The surface this nanobody covers is part helix, part strand and part loop. Its helices offer leucine, valine, proline and tryptophan side chains among charged neighbours, and a nearby strand adds a tyrosine. It belongs to RelE, the mRNA-degrading endonuclease of a RelBE toxin-antitoxin system from Roseimicrobium.

The target sequence is: MHEKSAASYVLEICRSRGRQFSLRDIVSRIHELHPELTEEFPSVWGDLVRRKKVRVCYTGDTLLYEVVMTSHGHHPHHKQH

The starting nanobody is: QVQLVESGGGLVQPGRSLRLSCAASGYTLSNRLIAWYRQAPGKQRELVASILGLDFIFYADSVKGRFTISRDNGKNTVYLQMNSLKPEDTAVYYCNVVDLGYWGQGTQVTVSS

Here is the predicted structure of the unmutated complex.
Amino acid sequence: MHEKSAASYVLEICRSRGRQFSLRDIVSRIHELHPELTEEFPSVWGDLVRRKKVRVCYTGDTLLYEVVMTSHGHHPHHKQH
Amino acid sequence: QVQLVESGGGLVQPGRSLRLSCAASGYTLSNRLIAWYRQAPGKQRELVASILGLDFIFYADSVKGRFTISRDNGKNTVYLQMNSLKPEDTAVYYCNVVDLGYWGQGTQVTVSS
């Protein structure tokens, strides 16, 4: 049985794009790799943002996102902002 | 505060056209993923069309070639042009700002002979 959710597929794609990515890039990869998820994508993306699994990291003419890292990676001495 | 208002619904005969509008106040739509959904009685809400920025437009297979989503950033408004309407297009149509979870109250479209 398939245990993978649409959210898992979307997050895997997000992680594959490096540290920052646009929603345009993610939508393009969904169309290429998982076209069956296209109808679900707006709902899945909304949930990922609301659950803080991805977040906006740049707000200009195009929004850029990053995957939210849990208790891993950086030491307490982060830069401001 | 932030408001999202759908308009343009109505009762029309099959084959006719309607244009729905989704106007926002209190925030800017231009770089957001905006989706139109519809819900017929007794059915689950379904995606009709979405638009992201200037570049990406999606249509459900059931409306491709008949519906066009567009935006007018000067009016902070997203449109759904619905041509060649069919009885199966009958539903309440909702506009949604996906990242923010904002929904309008919906506008009824009824296609009946």
């Amino acid at each position: 049985m398939h245990e993978k959710s649409a959210a898992s597929y979307v997050l895997e794609i997000c992680r594959s794009r490096g540290r920052q990515f646009s929603l345009r890039d993610i939508v393009s990869r969904i169309h290429e790799l998982h076209p069956e998820l296209t109808e679900e994508f707006p709902s899945v993306w909304g949930d990922l943002v609301r659950r803080k699994k991805v977040r906006v990291c740049y707000t200009g003419d195009t929004l850029l996102y990053e995957v939210v890292m849990t208790s891993h990676g950086h030491h307490p001495h982060h830069k401001q902002h | 505060q932030v408001q999202l208002v759908e308009s343009g619904g109505g009762l029309v005969q099959p084959g006719r056209s309607l244009r729905l509008s989704c106007a926002a106040s209190g925030y800017t739509l231009s770089n957001r993923l905006i989706a139109w959904y519809r819900q017929a009685p007794g059915k689950q809400r379904e995606l009709v069309a979405s638009i992201l920025g200037l570049d990406f437009i999606f249509y459900a297979d059931s409306v491709k070639g008949r519906f066009t989503i567009s935006r007018d950033n000067g009016k902070n408004t997203v449109y759904l042009q619905m041509n060649s309407l069919k009885p199966e297009d009958t539903a309440v149509y909702y506009c949604n700002v996906v990242d923010l979870g904002y929904w309008g109250q919906g506008t009824q479209v009824t296609v009946s002979s």

Numbering runs sequentially along each chain, without an antibody scheme. All the structures and binding outcomes here come from computation, and none has been measured. Each variant is built on the best design so far, the parent, and its substitutions carry forward only if it takes the parent's place.

In the binder's CDR3, Asp99 hydrogen-bonds to the target's Trp45 and Tyr65. With p.Asp99Thr, would the binder be predicted to hold on more firmly? No, far less firmly, and the variant has no reliable modelled pose. Threonine is uncharged and has less reach, so it probably cannot replace the carboxylate between those two donors.

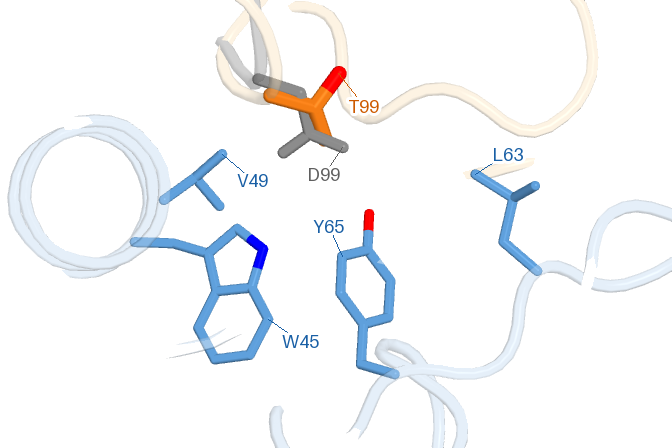
The p.Asp99Thr site, with the old side chain in gray, the new one in orange, and target Trp45, Val49, Leu63 and Tyr65 in blue. In every panel, a dashed line is a polar contact in that particular model; the discussion ignores those that don't recur across predictions.

Leu33 in CDR1 rests against target Leu23 and Pro42, while Val98 in CDR3 grazes target Pro42 and Gly46. Would you expect p.Leu33Met+p.Val98Met to destabilise the complex? Yes, the complex is predicted to be less stable. No convincing pose emerges. Flexible methionines may fit less snugly than branched side chains, though either substitution could be responsible.

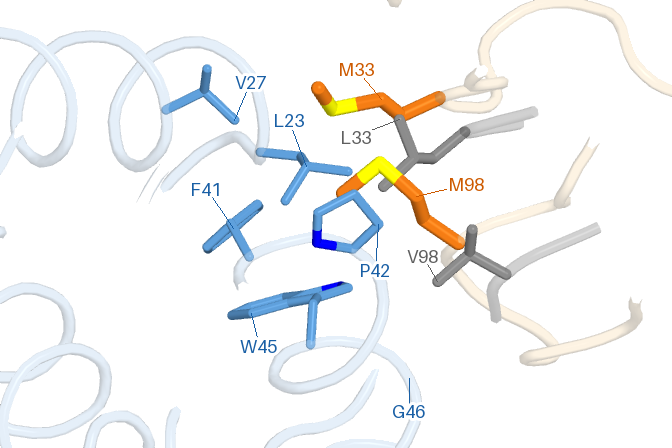
The p.Leu33Met+p.Val98Met sites beside target Leu23, Pro42 and Gly46.

Back at binder Asp99, with its bonds to target Trp45 and Tyr65, what does p.Asp99Glu do to predicted affinity? It raises it, and this variant becomes the parent. Glu99 keeps both hydrogen bonds and also packs against target Trp45, Val49 and Tyr65. The backbone of binder Val98 gains a hydrogen bond to target Arg50, while binder Asn31 loses one to the backbone of target Gly60. The extra methylene probably lets the acid reach its partners comfortably while adding some nonpolar contact.

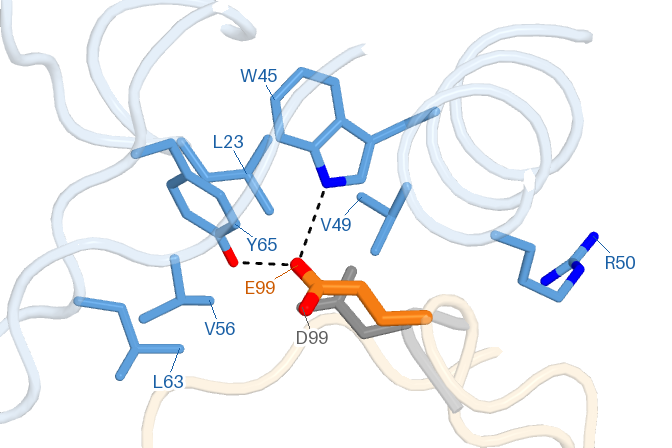
The p.Asp99Glu site among target Trp45, Val49, Arg50 and Tyr65.

In CDR2, Leu52 contacts target Leu23 and Arg24, and Phe56 contacts target Val27. Is it true that p.Leu52Gly+p.Phe56Tyr would impair recognition? No, recognition is predicted to improve, and both substitutions join the parent. Gly52 only brushes target Leu23, but Tyr56 now lies against both that leucine and Val27. Binder Asn31 regains its bond to target Gly60, and binder Leu33 reaches target Trp45. Removing the leucine may give the aromatic ring room to settle, but the credit belongs to the pair.

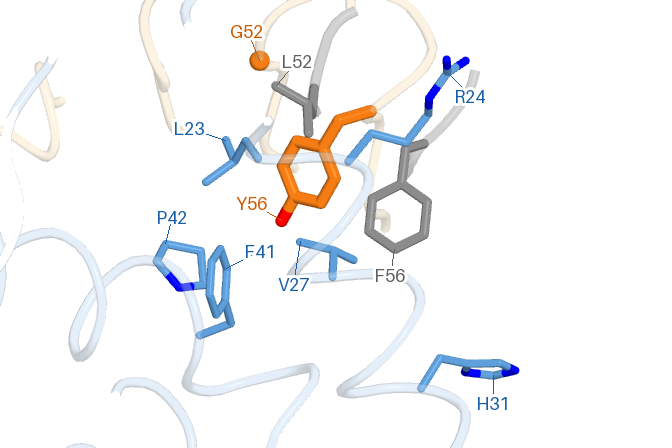
The p.Leu52Gly+p.Phe56Tyr sites with target Leu23, Arg24 and Val27.

Binder Leu33 now touches target Leu23, Pro42 and Trp45, and Phe58 in CDR2 lies on target Thr38 and Glu39. Is the predicted effect of p.Leu33Ile+p.Phe58Gln on affinity positive, negative or null? Strongly negative, with no dependable placement of the binder. Isoleucine branches closer to the backbone, and glutamine trades a flat ring for a polar amide, so both nonpolar contacts may suffer.

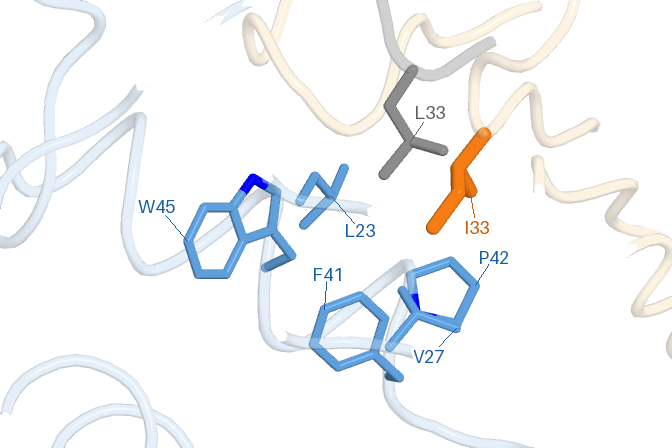
The p.Leu33Ile site facing target Leu23, Pro42 and Trp45.

Compared with Leu33 and its hydrophobic partners, Leu54 in CDR2 does little, just skimming target Asp61. Had the binder carried p.Leu33Phe+p.Leu54Phe, would it grip more firmly? No, the predicted grip is much weaker, and its position on the target is uncertain. The rings may be too bulky, although their effects cannot be separated here.

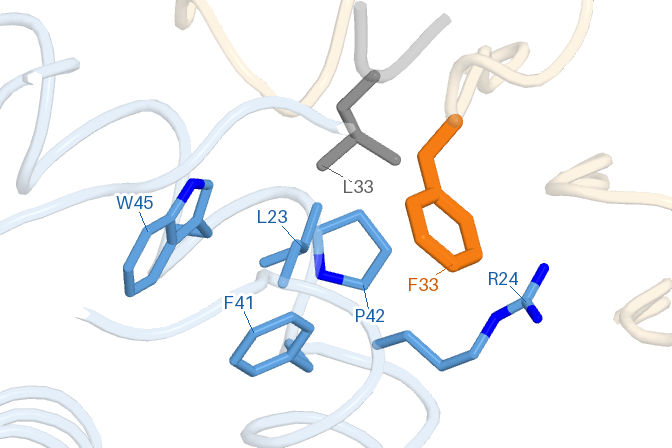
The p.Leu33Phe site with target Leu23, Phe41, Pro42 and Trp45.

In CDR3, Val98 sits against target Pro42 and bonds through its backbone to target Arg50, which binder Leu100 touches lightly. Would you expect p.Val98Leu+p.Leu100Val to destabilise the complex? Yes, the computed loss of stability is large, and no trustworthy pose remains. The swap preserves composition but moves bulk, which could pull the loop's backbone away from the arginine.

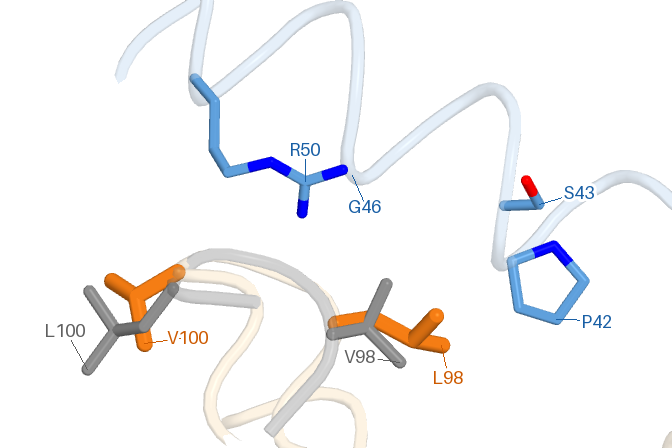
The p.Val98Leu+p.Leu100Val variant laid onto the parent's pose, near target Pro42, Gly46 and Arg50.

Binder Tyr56 covers target Leu23 and Val27, while Gly101 in CDR3 just reaches target Arg50. What does p.Tyr56Arg+p.Gly101Glu do to predicted affinity? It lowers it sharply, leaving no clear binding arrangement. Glutamate near arginine looks attractive, but any benefit may be outweighed by losing glycine's flexibility or by putting a charge on the hydrophobic patch that tyrosine covered.

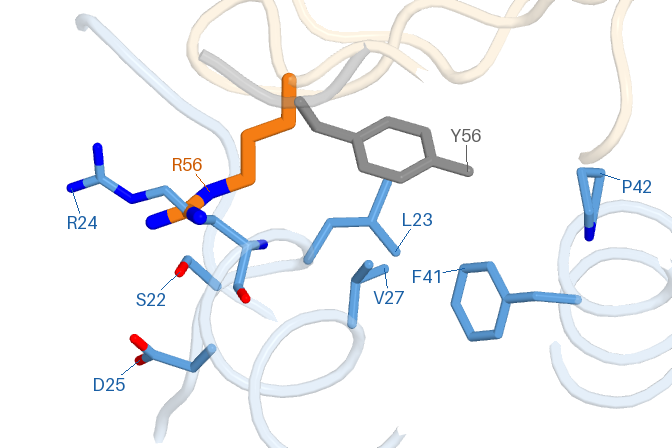
The p.Tyr56Arg site, overlaid on the parent's pose, with target Leu23, Arg24 and Val27.

Asn31 in CDR1 bonds to the target backbone at Gly60 and Asp61 and leans on target Leu63. Binder Glu99 bonds to target Trp45 and Tyr65 and contacts Val49. Is it true that p.Asn31Asp+p.Glu99Asp would impair recognition? True, and severely so in the prediction, which yields no credible pose. Asp31 lacks the amide donor and would bring a negative charge near target Asp61, while Asp99 has a shorter reach. Both could contribute.

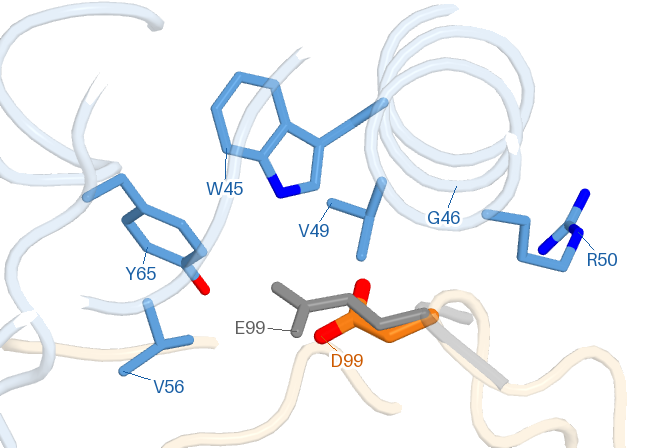
The p.Glu99Asp site, overlaid on the parent's pose, with target Trp45, Val49 and Tyr65.

Binder Leu33 and Tyr56 share target Leu23, the first also touching Pro42 and Trp45, the second Val27. Is the modelled effect of p.Leu33Tyr+p.Tyr56Phe on affinity positive, negative or null? Negative by a wide margin, and the docking becomes uncertain. Phenylalanine was compatible with a pose at position 56 in earlier parents, so suspicion falls on the large tyrosine at 33, though this pair does not isolate it.

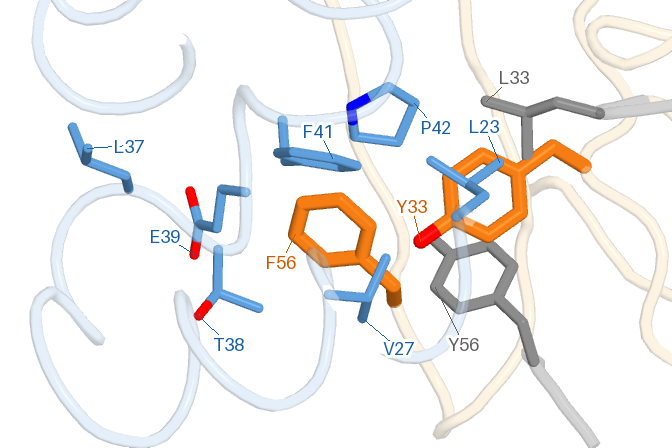
The p.Leu33Tyr+p.Tyr56Phe sites near target Leu23, Val27, Phe41 and Pro42.

Two small CDR2 residues, Ser50 and Gly52, make glancing contact with target Pro42 and Leu23 respectively. With p.Ser50Thr+p.Gly52Phe, would the binder hold on more firmly? No, it is predicted to hold far less firmly. Both new side chains do pack against those partners, but binder Asn31 loses its bond to target Gly60, and binder Leu33 loses target Trp45. Filling space in CDR2 seems to disturb the seating of CDR1.

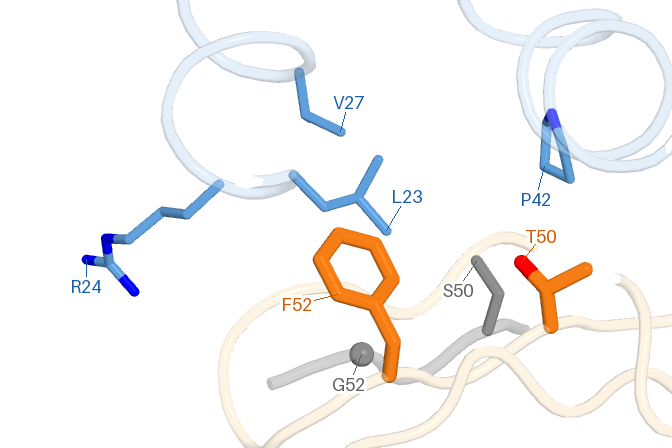
The p.Ser50Thr+p.Gly52Phe sites with target Leu23, Arg24, Val27 and Pro42.

Binder Glu99 still bridges target Trp45 and Tyr65 and rests on Val49. Would you expect p.Glu99Asp alone to destabilise the complex? Yes, predicted stability falls steeply. Asp99 keeps the valine contact and the bond to the tyrosine, but loses the tryptophan bond and its packing on the tyrosine. The binder's own Asp61 also ends up close to the like-charged target Glu39. Since the charge at 99 is unchanged, length appears to be what matters in this comparison.

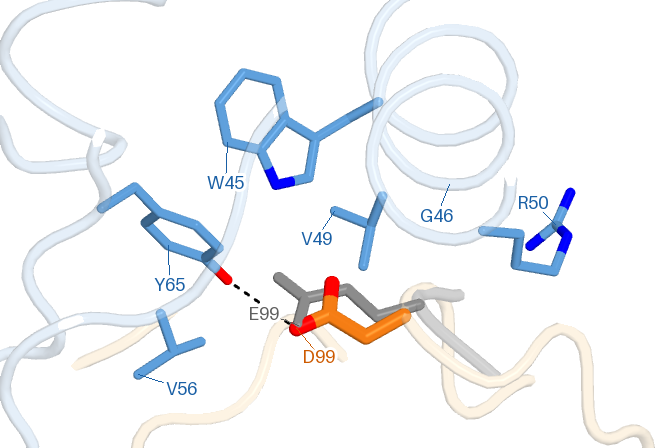
The p.Glu99Asp site among target Trp45, Val49, Arg50 and Tyr65.

Arg32 in CDR1 lies against target Leu63, and Asp55 in CDR2 against target Arg24. What does p.Arg32Ser+p.Asp55Ser do to predicted affinity? It raises it, making this variant the parent. Ser32 hardly meets the leucine, while Ser55 hydrogen-bonds to target Thr62, and binder Leu54 forms a backbone-to-backbone bond with target Asp61. Binder Asn31 exchanges target Gly60 and Leu63 for Thr59, and binder Leu33 exchanges target Trp45 for Phe41. Together, the smaller side chains may let CDR2 settle against the target's loop.

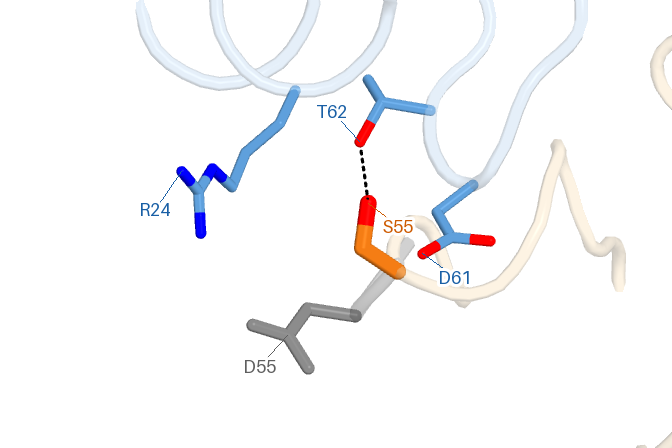
The p.Asp55Ser site with target Arg24, Asp61 and Thr62.

Binder Leu33 now nestles among target Leu23, Phe41 and Pro42, and binder Ser55 bonds to target Thr62. Is it true that p.Leu33Phe+p.Ser55Pro would impair recognition? True, predicted recognition is far poorer. The binder adopts a different pose, in which Phe33 adds target Val27 to the leucine's partners and Pro55 makes no lasting contact. Proline removes the hydroxyl and constrains the backbone, and the larger ring may help displace the binder.

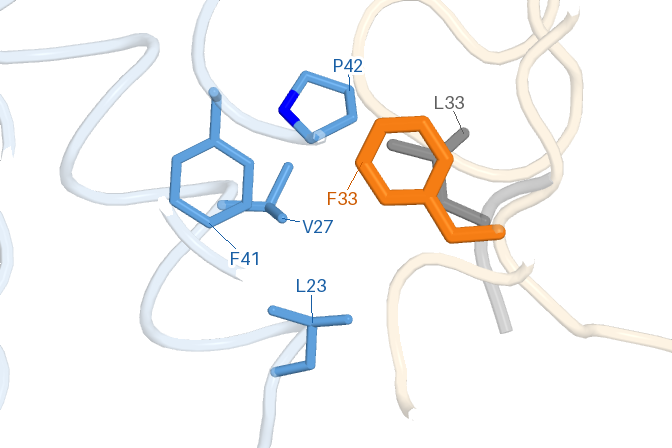
The p.Leu33Phe site, with the parent laid onto the new pose, beside target Leu23, Val27, Phe41 and Pro42.

Binder Ser32 has only a faint contact with target Leu63. Is the predicted effect of p.Ser32Asn on affinity positive, negative or null? Heavily negative, with no well-defined pose. The contacts do not explain this, and size alone is an unlikely cause, since earlier parents had arginine here.

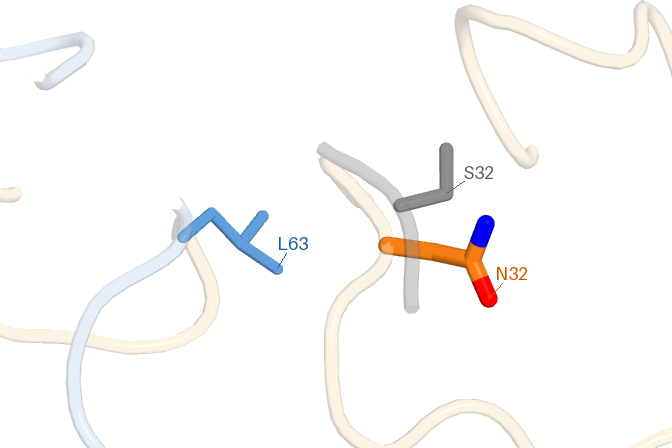
The p.Ser32Asn variant laid onto the parent's pose, next to target Leu63.

Binder Asn31 touches target Thr59, while Glu99 packs against target Val49 and Tyr65 and bonds to the latter. Had the binder carried p.Asn31Lys+p.Glu99Lys, would it bind more tightly? No, it is expected to bind much more weakly, and it cannot be placed with confidence. Lysine cannot accept a hydrogen bond from the tyrosine as glutamate can, which is a plausible cause, though Lys31 may share the blame.

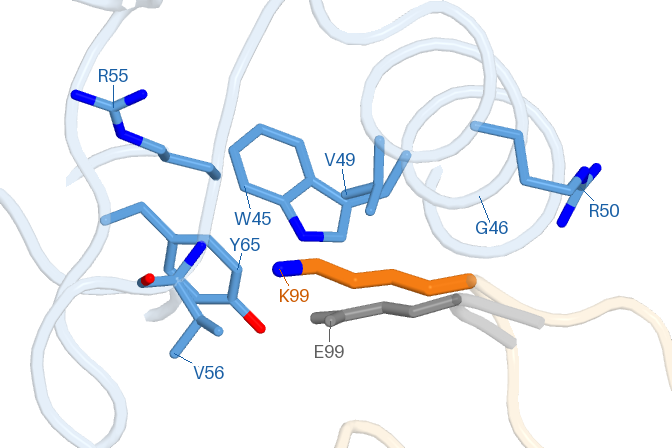
The p.Glu99Lys site, overlaid on the parent's pose, with target Trp45, Val49, Arg50 and Tyr65.

At the rim, Ser30 in CDR1 brushes target Leu63, and Gly101 in CDR3 brushes target Arg50. Would you expect p.Ser30Trp+p.Gly101Tyr to destabilise the complex? Yes, the modelled complex is far less stable and has no settled arrangement. A light contact need not mean spare room, and these large rings may crowd the target or reshape their loops.

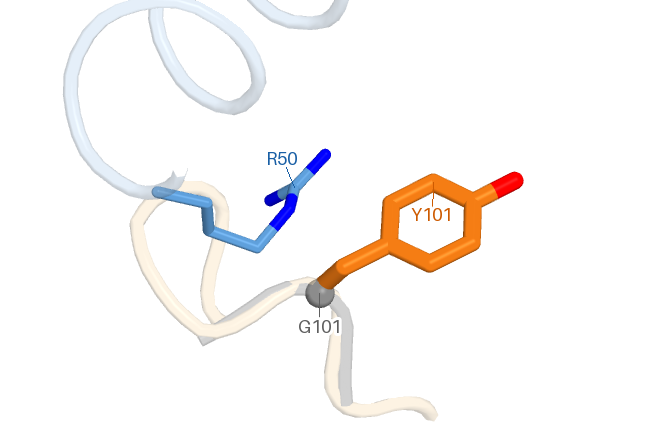
The p.Gly101Tyr site, overlaid on the parent's pose, beside target Arg50.

Binder Phe58 lays its ring on target Thr38. What does p.Phe58Ala do to predicted affinity? It lowers it greatly, and no reliable pose is found. Here the loss traces to a single side chain. A methyl group probably cannot cover the same surface, and the ring may also support neighbouring binder residues.

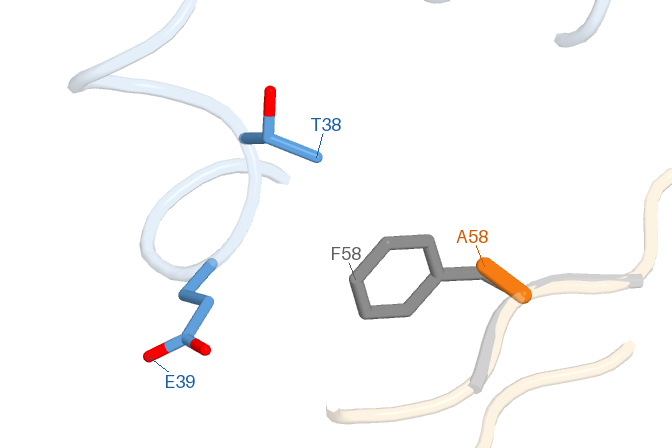
The p.Phe58Ala variant laid onto the parent's pose, near target Thr38 and Glu39.

The best design overall carries p.Arg32Ser+p.Leu52Gly+p.Asp55Ser+p.Phe56Tyr+p.Asp99Glu. It is predicted to bind far better than the starting nanobody, with moderate confidence in the modelled interface.

Its sequence is: QVQLVESGGGLVQPGRSLRLSCAASGYTLSNSLIAWYRQAPGKQRELVASIGGLSYIFYADSVKGRFTISRDNGKNTVYLQMNSLKPEDTAVYYCNVVELGYWGQGTQVTVSS

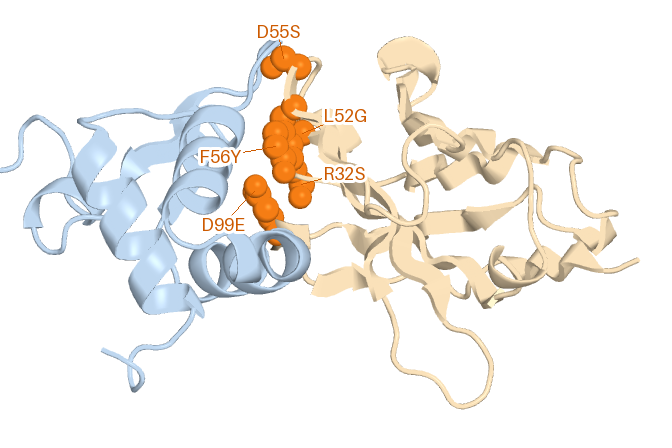
The whole final complex, with the target in pale blue, the binder in pale orange, and side chains that differ from the start as orange spheres.

So what does this target want from a binder? The predictions most clearly favor glutamate at binder position 99, an acid long enough to bond to target Tyr65 while packing against it and Val49, and a phenylalanine ring at 58 over target Thr38. Serine also does much better than asparagine at 32, for reasons that remain unclear.

The evidence from paired substitutions is less direct. It favors leucine at binder position 33 against target Leu23, Phe41 and Pro42, and tyrosine at 56, with glycine at 52, to cover target Leu23, Arg24 and Val27. Serine at binder position 55 suits target Thr62, alongside a backbone bond from binder Leu54 to target Asp61. Valine at binder position 98 fits against target Pro42, with its backbone bonded to target Arg50.

The predictions argue against shortening or reversing the acid at 99 and against removing the ring at 58. More tentatively, they disfavor aromatics at 33, a charge at 56, proline at 55, longer side chains at 98, and added bulk at lightly touching binder positions such as 30, 52 and 101.